# A nanobody against a YafQ toxin, side chain by side chain

The starting design was a 115-residue nanobody that sat across the helices and an adjacent strand of its target, a bacterial YafQ family toxin from a type II toxin-antitoxin system. All structures and binding effects here are a prediction model's presumably reasonable guesses, not measurements.

Target sequence: MRRAKYTTRFSKDLKREGKSPNNKELELRLQPIIDLLCEDQELPPQLHDHALIGEFLGWRELHVKPDLLLIYKKVGEEWLELLRLGSHSEIFG

Starting nanobody: QLQLVESGGGLVQAGGSMRLSCAASRNILLLEMGWHRQAPGKQRELVAKIFLIWTDYADSVKGRFTISRDNTKNTVYLQMNSLKVEDTAVYYCAASGFSSNERYWGQGTQVTVSS

Structure prediction before any mutation:
Amino acid sequence: MRRAKYTTRFSKDLKREGKSPNNKELELRLQPIIDLLCEDQELPPQLHDHALIGEFLGWRELHVKPDLLLIYKKVGEEWLELLRLGSHSEIFG
Amino acid sequence: QLQLVESGGGLVQAGGSMRLSCAASRNILLLEMGWHRQAPGKQRELVAKIFLIWTDYADSVKGRFTISRDNTKNTVYLQMNSLKVEDTAVYYCAASGFSSNERYWGQGTQVTVSS
Repeated sequence: MRRAKYTTRFSKDLKREGKSPNNKELELRLQPIIDLLCEDQELPPQLHDHALIGEFLGWRELHVKPDLLLIYKKVGEEWLELLRLGSHSEIFG
Repeated sequence: QLQLVESGGGLVQAGGSMRLSCAASRNILLLEMGWHRQAPGKQRELVAKIFLIWTDYADSVKGRFTISRDNTKNTVYLQMNSLKVEDTAVYYCAASGFSSNERYWGQGTQVTVSS
């Protein structure tokens, strides 16, 4: 089972998104997803998990909600790195 | 649905050190974790809290106490140094969602500082 860690950017992203009235109880949506990722288990298809390309090679994206993206990276067998959380425009815009 | 279990309390001489632990029954990565204390005849007060990269402390413990967490063990710690008799209290671990009002408490651990 992987250990989760996070960046300063992810921490700020999470704090911002948790204050949005559209994201009530966001931790309840996120925690099951993070658990599945740490256990290397199959994700529900509706999360649309996929690898990113180009300058983001090595990173993965999934959709916590249609316009709320979790950007993450698995490092070796031991780590899950949480990199970004936000809308497409917030992260890539 | 979250259980918190404190340990590490006991009797210690003034000026000494003690480390409290709080084991959680599930992942605490996305939770605000904290330590509160209640001395006899007083109201429960916040001692320290930690959320992701941020920590905060009561003025009475700044520089003496340090809160930390180990997410791989679902455990929060309170390192208490330079203990004073006034630090005598039952210490409670607390957890809350960062975007909800729900709060969970442990059963508490007694810390007694003798002069």

Residues are numbered sequentially along each chain, not by an antibody scheme. All three binding loops touched the toxin. In CDR1, N27, L29 and L30 covered a patch that included target Y6, Q31 and I34. In CDR2, L52, I53 and W54 reached from target Y6 to the helix carrying S11 and K15. In CDR3, F98, S99 and S100 gathered around target E27.

## CDR1 and CDR2 around target Y6

Round 1 tried I53H in CDR2, where the isoleucine rested against target Y6 and S11. With I53H in place, the binder was predicted to underperform the starting design. The variant could not be placed reliably on the target, so its contacts were unknown. A polar ring may have been a poor substitute for a compact hydrophobic side chain.

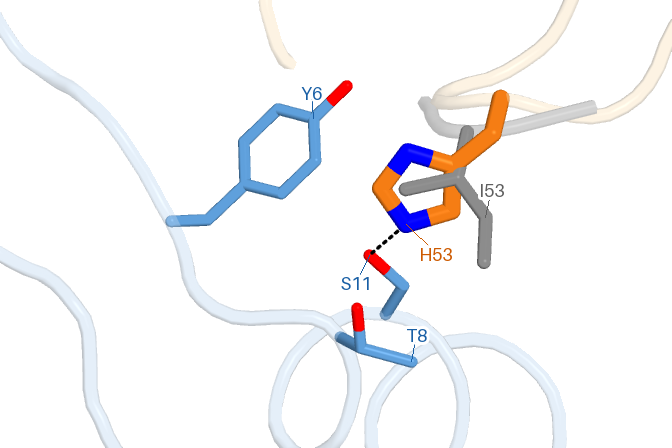
I53H near target Y6, T8 and S11, with the old side chain in gray, the new one in orange and target residues in blue. Only one of the repeated predictions is pictured each time, with dashes for its possible hydrogen bonds; a bond that most other predictions lack is treated as absent in the text.

Round 2 made two CDR1 substitutions, N27S and L29F. The asparagine had touched target Q31, and the leucine target Y6 and I34. On this prediction, the pair would make binding far stronger, and both were carried forward. S27 added a hydrogen bond to target Q31. F29 kept the leucine's partners, reached target A4, K5 and L82, and formed a backbone hydrogen bond to target Y6, while binder L52 lost its own bond to that residue. The larger ring probably filled the space between strand and helix better, though this round could not divide the credit.

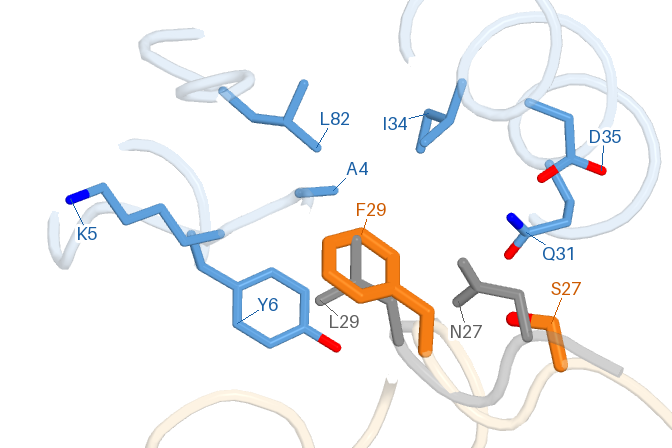
N27S and L29F among target A4, K5, Y6, Q31, I34 and L82.

Round 3 introduced W54E, replacing a tryptophan that lay along target S11, K12 and K15. Predicted binding worsened sharply. The glutamate formed a salt bridge with K15 but left the other two, and binder L30 and I53 lost touch with target I34 and S11, respectively. L52 regained its backbone hydrogen bond. An acid looks like a natural partner for lysines, but an exposed salt bridge competes with water and probably could not replace the broad surface of a tryptophan.

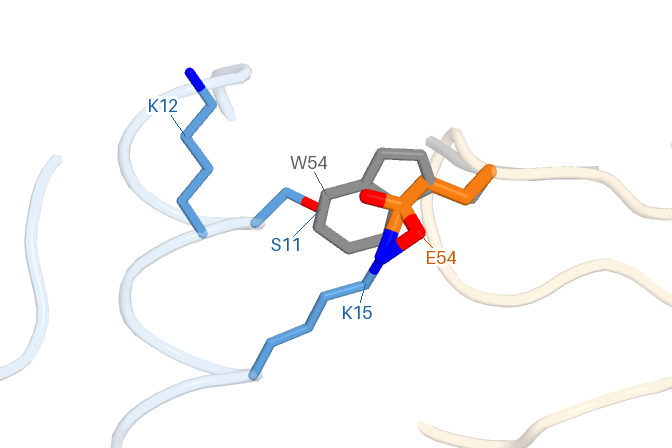
W54E beside target S11, K12 and K15.

Round 4 combined L30I and L52I. Binder L30 had nestled among target E27, L30, Q31 and I34, while L52 met target Y6, S11 and L14. The result was a large decline in computed binding, with no dependable placement for the variant. Isoleucine is about as hydrophobic as leucine but branches closer to the backbone, so shape likely mattered at one or both sites.

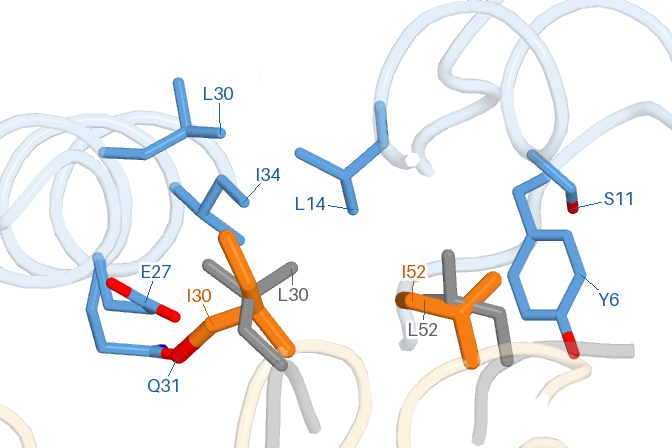
L30I and L52I with target Y6, S11, L14, E27, L30, Q31 and I34.

## The flanks: CDR3 and binder position 53

Round 5 tried G97Y in CDR3, where the glycine only grazed target E27. With the tyrosine in place, the modelled binder appeared to outbind the best design so far, and G97Y was kept. Y97 lay against target E27 and L28, and binder L31 also reached E27. Next door, F98 traded its side-chain contacts with target L14, L26 and E27 for K15 and K19. The ring plausibly helped by covering surface that glycine had left open.

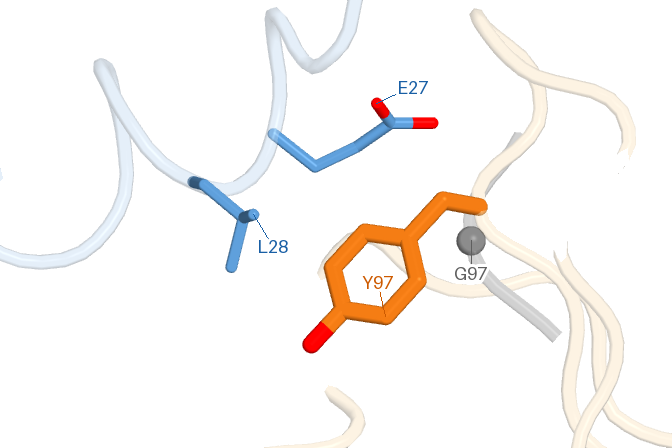
G97Y next to target E27 and L28.

Round 6 paired I53D with Y97F. At this stage I53 touched target T8 and S11, and Y97 touched target E27 and L28. The prediction was that these substitutions would make binding far weaker. No trustworthy bound structure emerged. Putting a charge in place of a hydrophobic contact seemed the more drastic change, but the loss of the tyrosine hydroxyl could also have contributed.

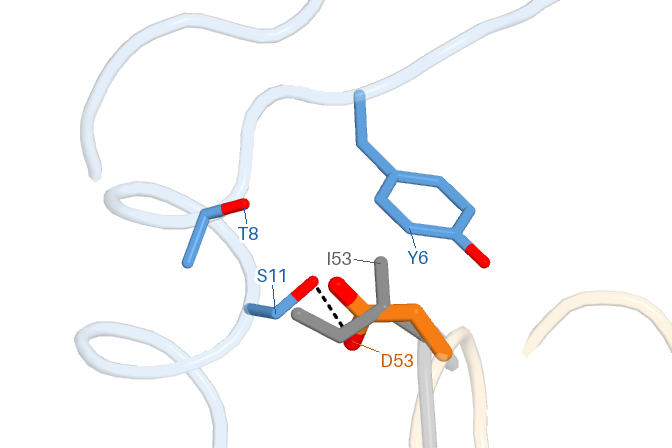
I53D near target Y6, T8 and S11.

Round 7 tested I53Y alone, again replacing the isoleucine next to target T8 and S11. Modelled binding worsened greatly, and the nanobody's position was uncertain. Together with the histidine result, this suggested that the site had little room for a ring.

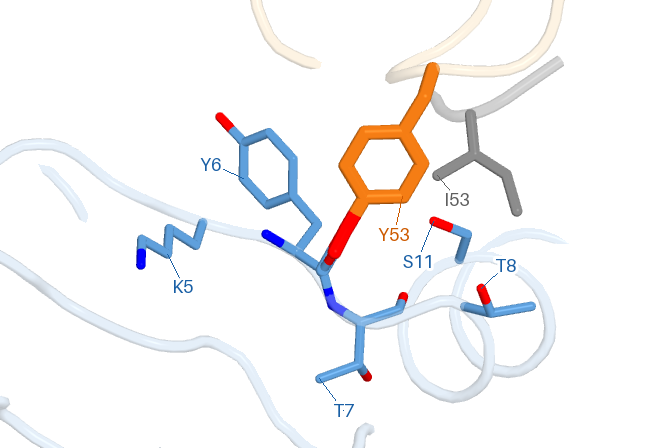
I53Y alongside target K5, Y6, T7, T8 and S11.

Round 8 returned to CDR3 with F98L. The phenylalanine had contacted target K15, G18 and K19 and made a backbone hydrogen bond to target E27. Introducing leucine brought a decline in predicted binding, so F98 stayed. L98 retained all the same partners and the hydrogen bond, which left the difference unexplained by the contacts.

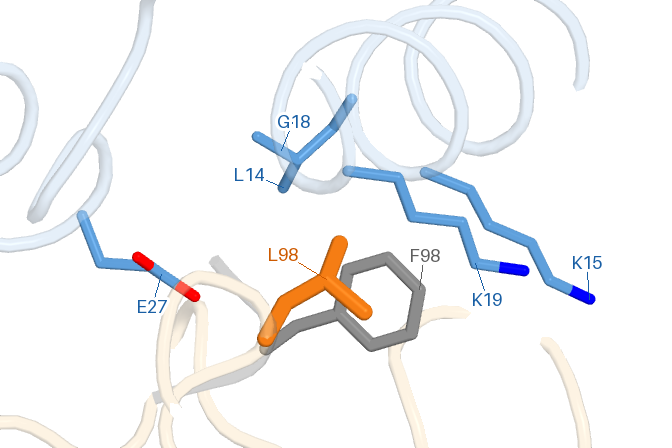
F98L with target L14, K15, G18, K19 and E27.

## CDR1 and its neighbors between strand and helix

Round 9 tried F29L, restoring the starting residue where phenylalanine touched target A4, K5, Y6, I34 and L82. With F29L in place, the binder was expected to fall far short of the best design so far. The leucine touched only Y6 and lacked the backbone hydrogen bond to it. Binder L30 also lost target Q31, and binder L31 lost target E27. Because S27 was still present, this round showed that F29 mattered in its own right, perhaps by seating the whole loop.

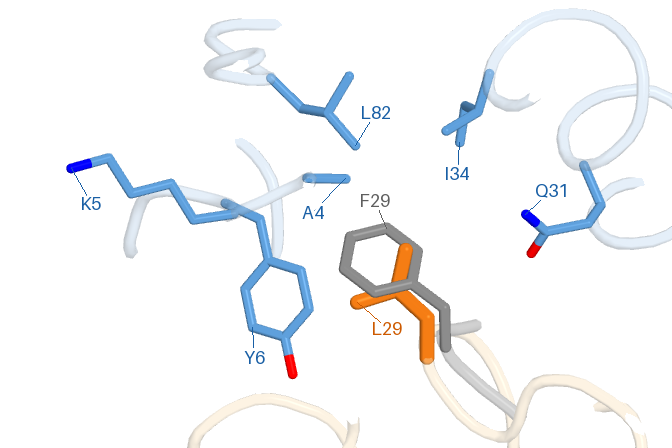
F29L among target A4, K5, Y6, Q31, I34 and L82.

Round 10 made the substitution F29Y, adding a hydroxyl to the same ring between target A4, I34 and L82. On this prediction, it would make binding far weaker. Y29 kept target A4, I34 and the backbone hydrogen bond to Y6, and it picked up Q31, but it no longer reached K5 or L82. Binder S27 lost its hydrogen bond to Q31. New contacts from binder I53 to target Y6 and binder T72 to target M1 evidently did not compensate. The largely nonpolar pocket probably could not accept the hydroxyl without displacing the ring.

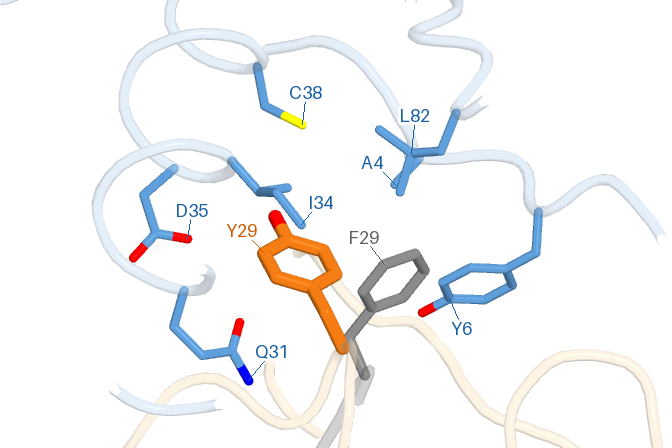
F29Y near target A4, Y6, Q31, I34 and L82.

Round 11 combined L30D and I53V. The leucine had leaned on the target helix from E27 to I34, and the isoleucine on target T8 and S11. Computed binding worsened steeply, and the complex was too uncertain to show new contacts. Burying an aspartate against target L30 and I34 would likely be costly, although the valine's share was unknown.

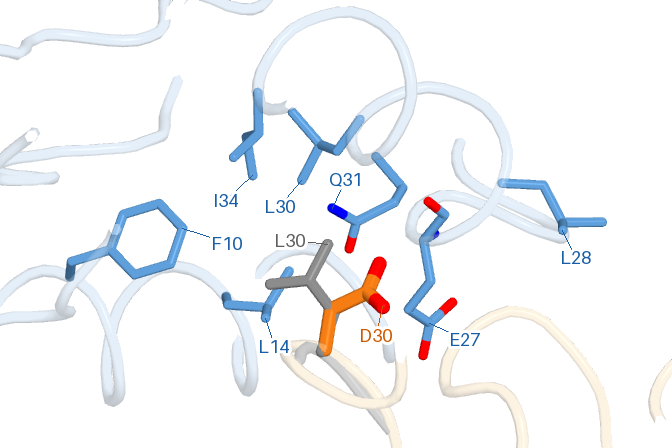
L30D, laid onto the earlier design's pose, with target F10, L14, E27, L30, Q31 and I34.

Round 12 tried L30N with L52I, changing that same helix-facing leucine and the one beside target Y6, S11 and L14. What followed was a large decline in predicted binding, again without a reliable placement. Asparagine is uncharged but may still have been too polar for this patch. Since L52I also appeared in round 4, however, it could have contributed to both losses.

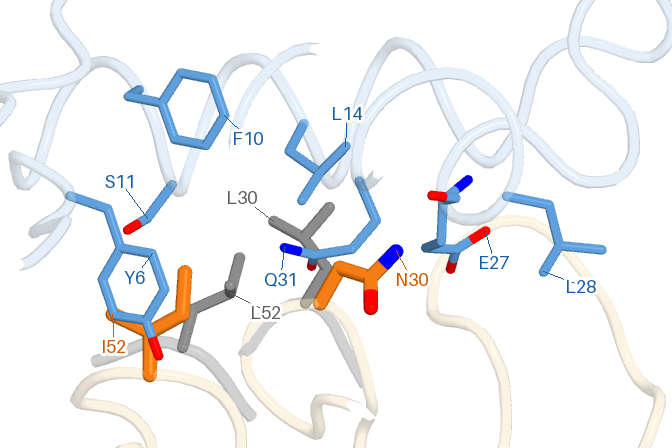
L30N and L52I, laid onto the earlier design's pose, with target Y6, F10, S11, L14, E27 and Q31.

## CDR3 and the loop between the helices

Round 13 paired I53G with S99T. I53 had touched target T8 and S11. S99 had sat against target G18, hydrogen bonding to the backbone of target E25 and L26 as well as to E27. With both substitutions in place, the binder appeared in the prediction to trail the best design so far by a wide margin. Its position on the target was unresolved. Glycine removed a side chain, and threonine's extra methyl may have crowded a tight polar site, so either could have been responsible.

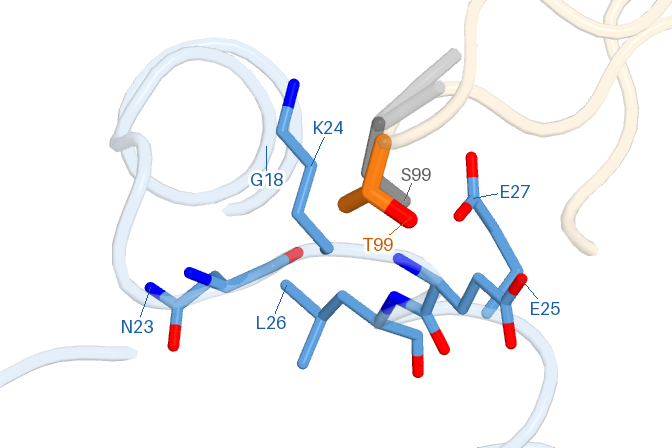
S99T, laid onto the earlier design's pose, with target G18 and N23 through E27.

Round 14 tested F98I, replacing the ring that touched target K15, G18 and K19. On this prediction, isoleucine would make binding stronger, and it was carried forward. I98 kept only G18 and the backbone hydrogen bond to target E27, but binder L30 now reached target L14 and binder S99 settled against target L26. Leucine had fared worse here, so smaller size alone was not the explanation. Branching near the backbone may have shaped the loop in a way that helped other residues fit.

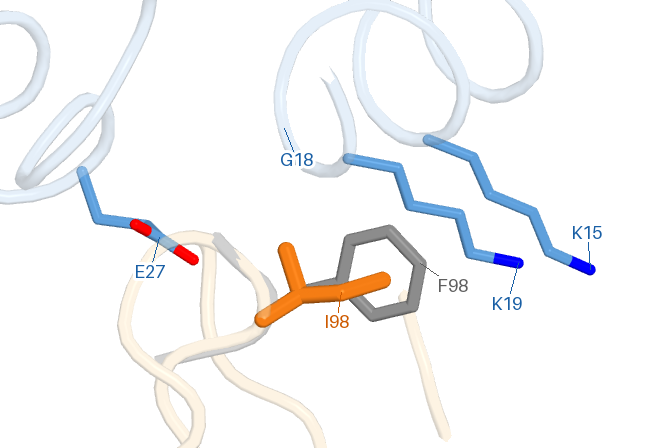
F98I beside target K15, G18, K19 and E27.

Round 15 tried Y97G, removing the side chain that lay over target E27 and L28. Predicted binding worsened, and Y97 stayed. The glycine scarcely reached E27, while binder L30, L31 and S99 lost their close fit against target L14, E27 and L26, respectively. As in round 5, the tyrosine seemed to support contacts beyond its own.

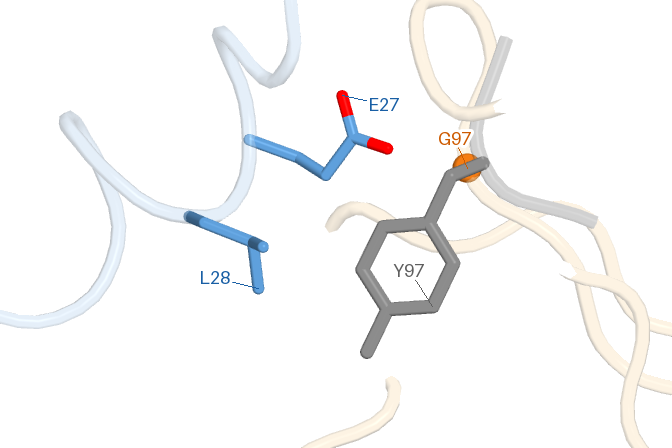
Y97G next to target E27 and L28.

## The interface at target K15 and Q31

Round 16 combined S27N and W54E. The serine had hydrogen bonded to target Q31, and the tryptophan had covered target S11, K12 and K15. Introducing both gave a large decline in modelled binding. N27 touched Q31 without the hydrogen bond, and E54 had only a salt bridge with K15. Binder F29 and N71 lost their hydrogen bonds to target Y6, although L52 gained one, suggesting that the disturbance spread across the interface.

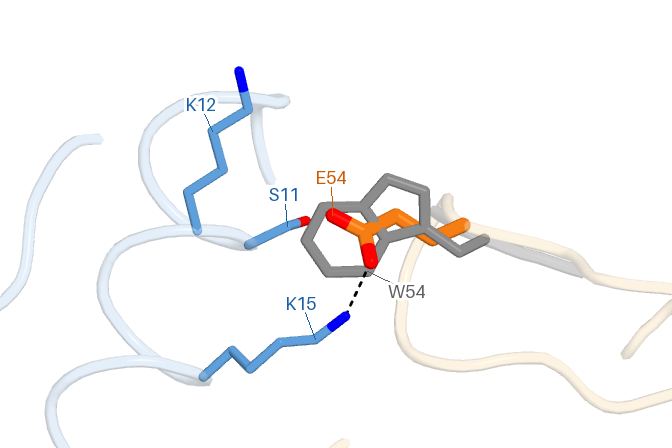
W54E with target S11, K12 and K15.

Round 17 made W54E alone, replacing the tryptophan over target S11, K12 and K15 while leaving S27 intact. With it in place, the binder was predicted to underperform the best design so far. E54 again held only the salt bridge. Binder F51 and L52 reached target L14 and F10, respectively, but I53 lost target S11 and binder R69 lost its hydrogen bond to target Y6. The drop was smaller than in round 16, which suggested that S27N had added a cost of its own.

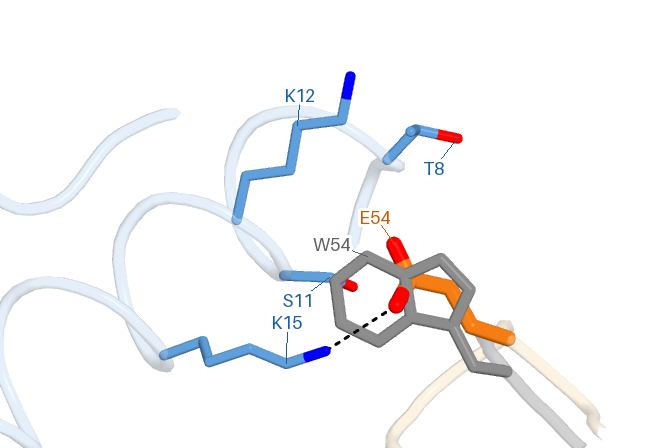
W54E near target T8, S11, K12 and K15.

## The whole interface

The best design overall came from round 14. It carried N27S, L29F, G97Y and F98I, had a confidently modelled interface, and was predicted to bind far better than the start.

Final nanobody: QLQLVESGGGLVQAGGSMRLSCAASRSIFLLEMGWHRQAPGKQRELVAKIFLIWTDYADSVKGRFTISRDNTKNTVYLQMNSLKVEDTAVYYCAASYISSNERYWGQGTQVTVSS

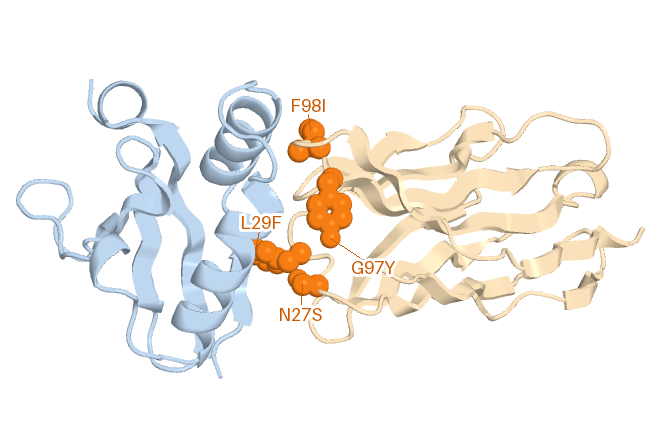
The final complex, with the target in pale blue, the binder in pale orange and the side chains that differ from the start as orange spheres.

The predictions favored a hydrophobic center with closely matched shapes. Binder position 29 did best as phenylalanine, reaching between target Y6, I34 and L82, and both leucine and tyrosine were far poorer. Leucines at binder positions 30 and 52 were worth keeping, although they were only ever changed in pairs of substitutions. Position 53 preferred isoleucine to histidine or tyrosine, and position 54 preferred a broad tryptophan along the target helix.

Around that center, the predictions favored serine at binder position 27 for its hydrogen bond to target Q31, tyrosine at 97 over target E27 and L28, and isoleucine at 98. Binder S99 hydrogen bonded to the target backbone at E25 and L26, though it was never tested alone. The changes to avoid, on these predictions, were adding polar groups to the hydrophobic center, assuming that leucine and isoleucine were interchangeable, and giving up a broad aromatic contact for a single salt bridge.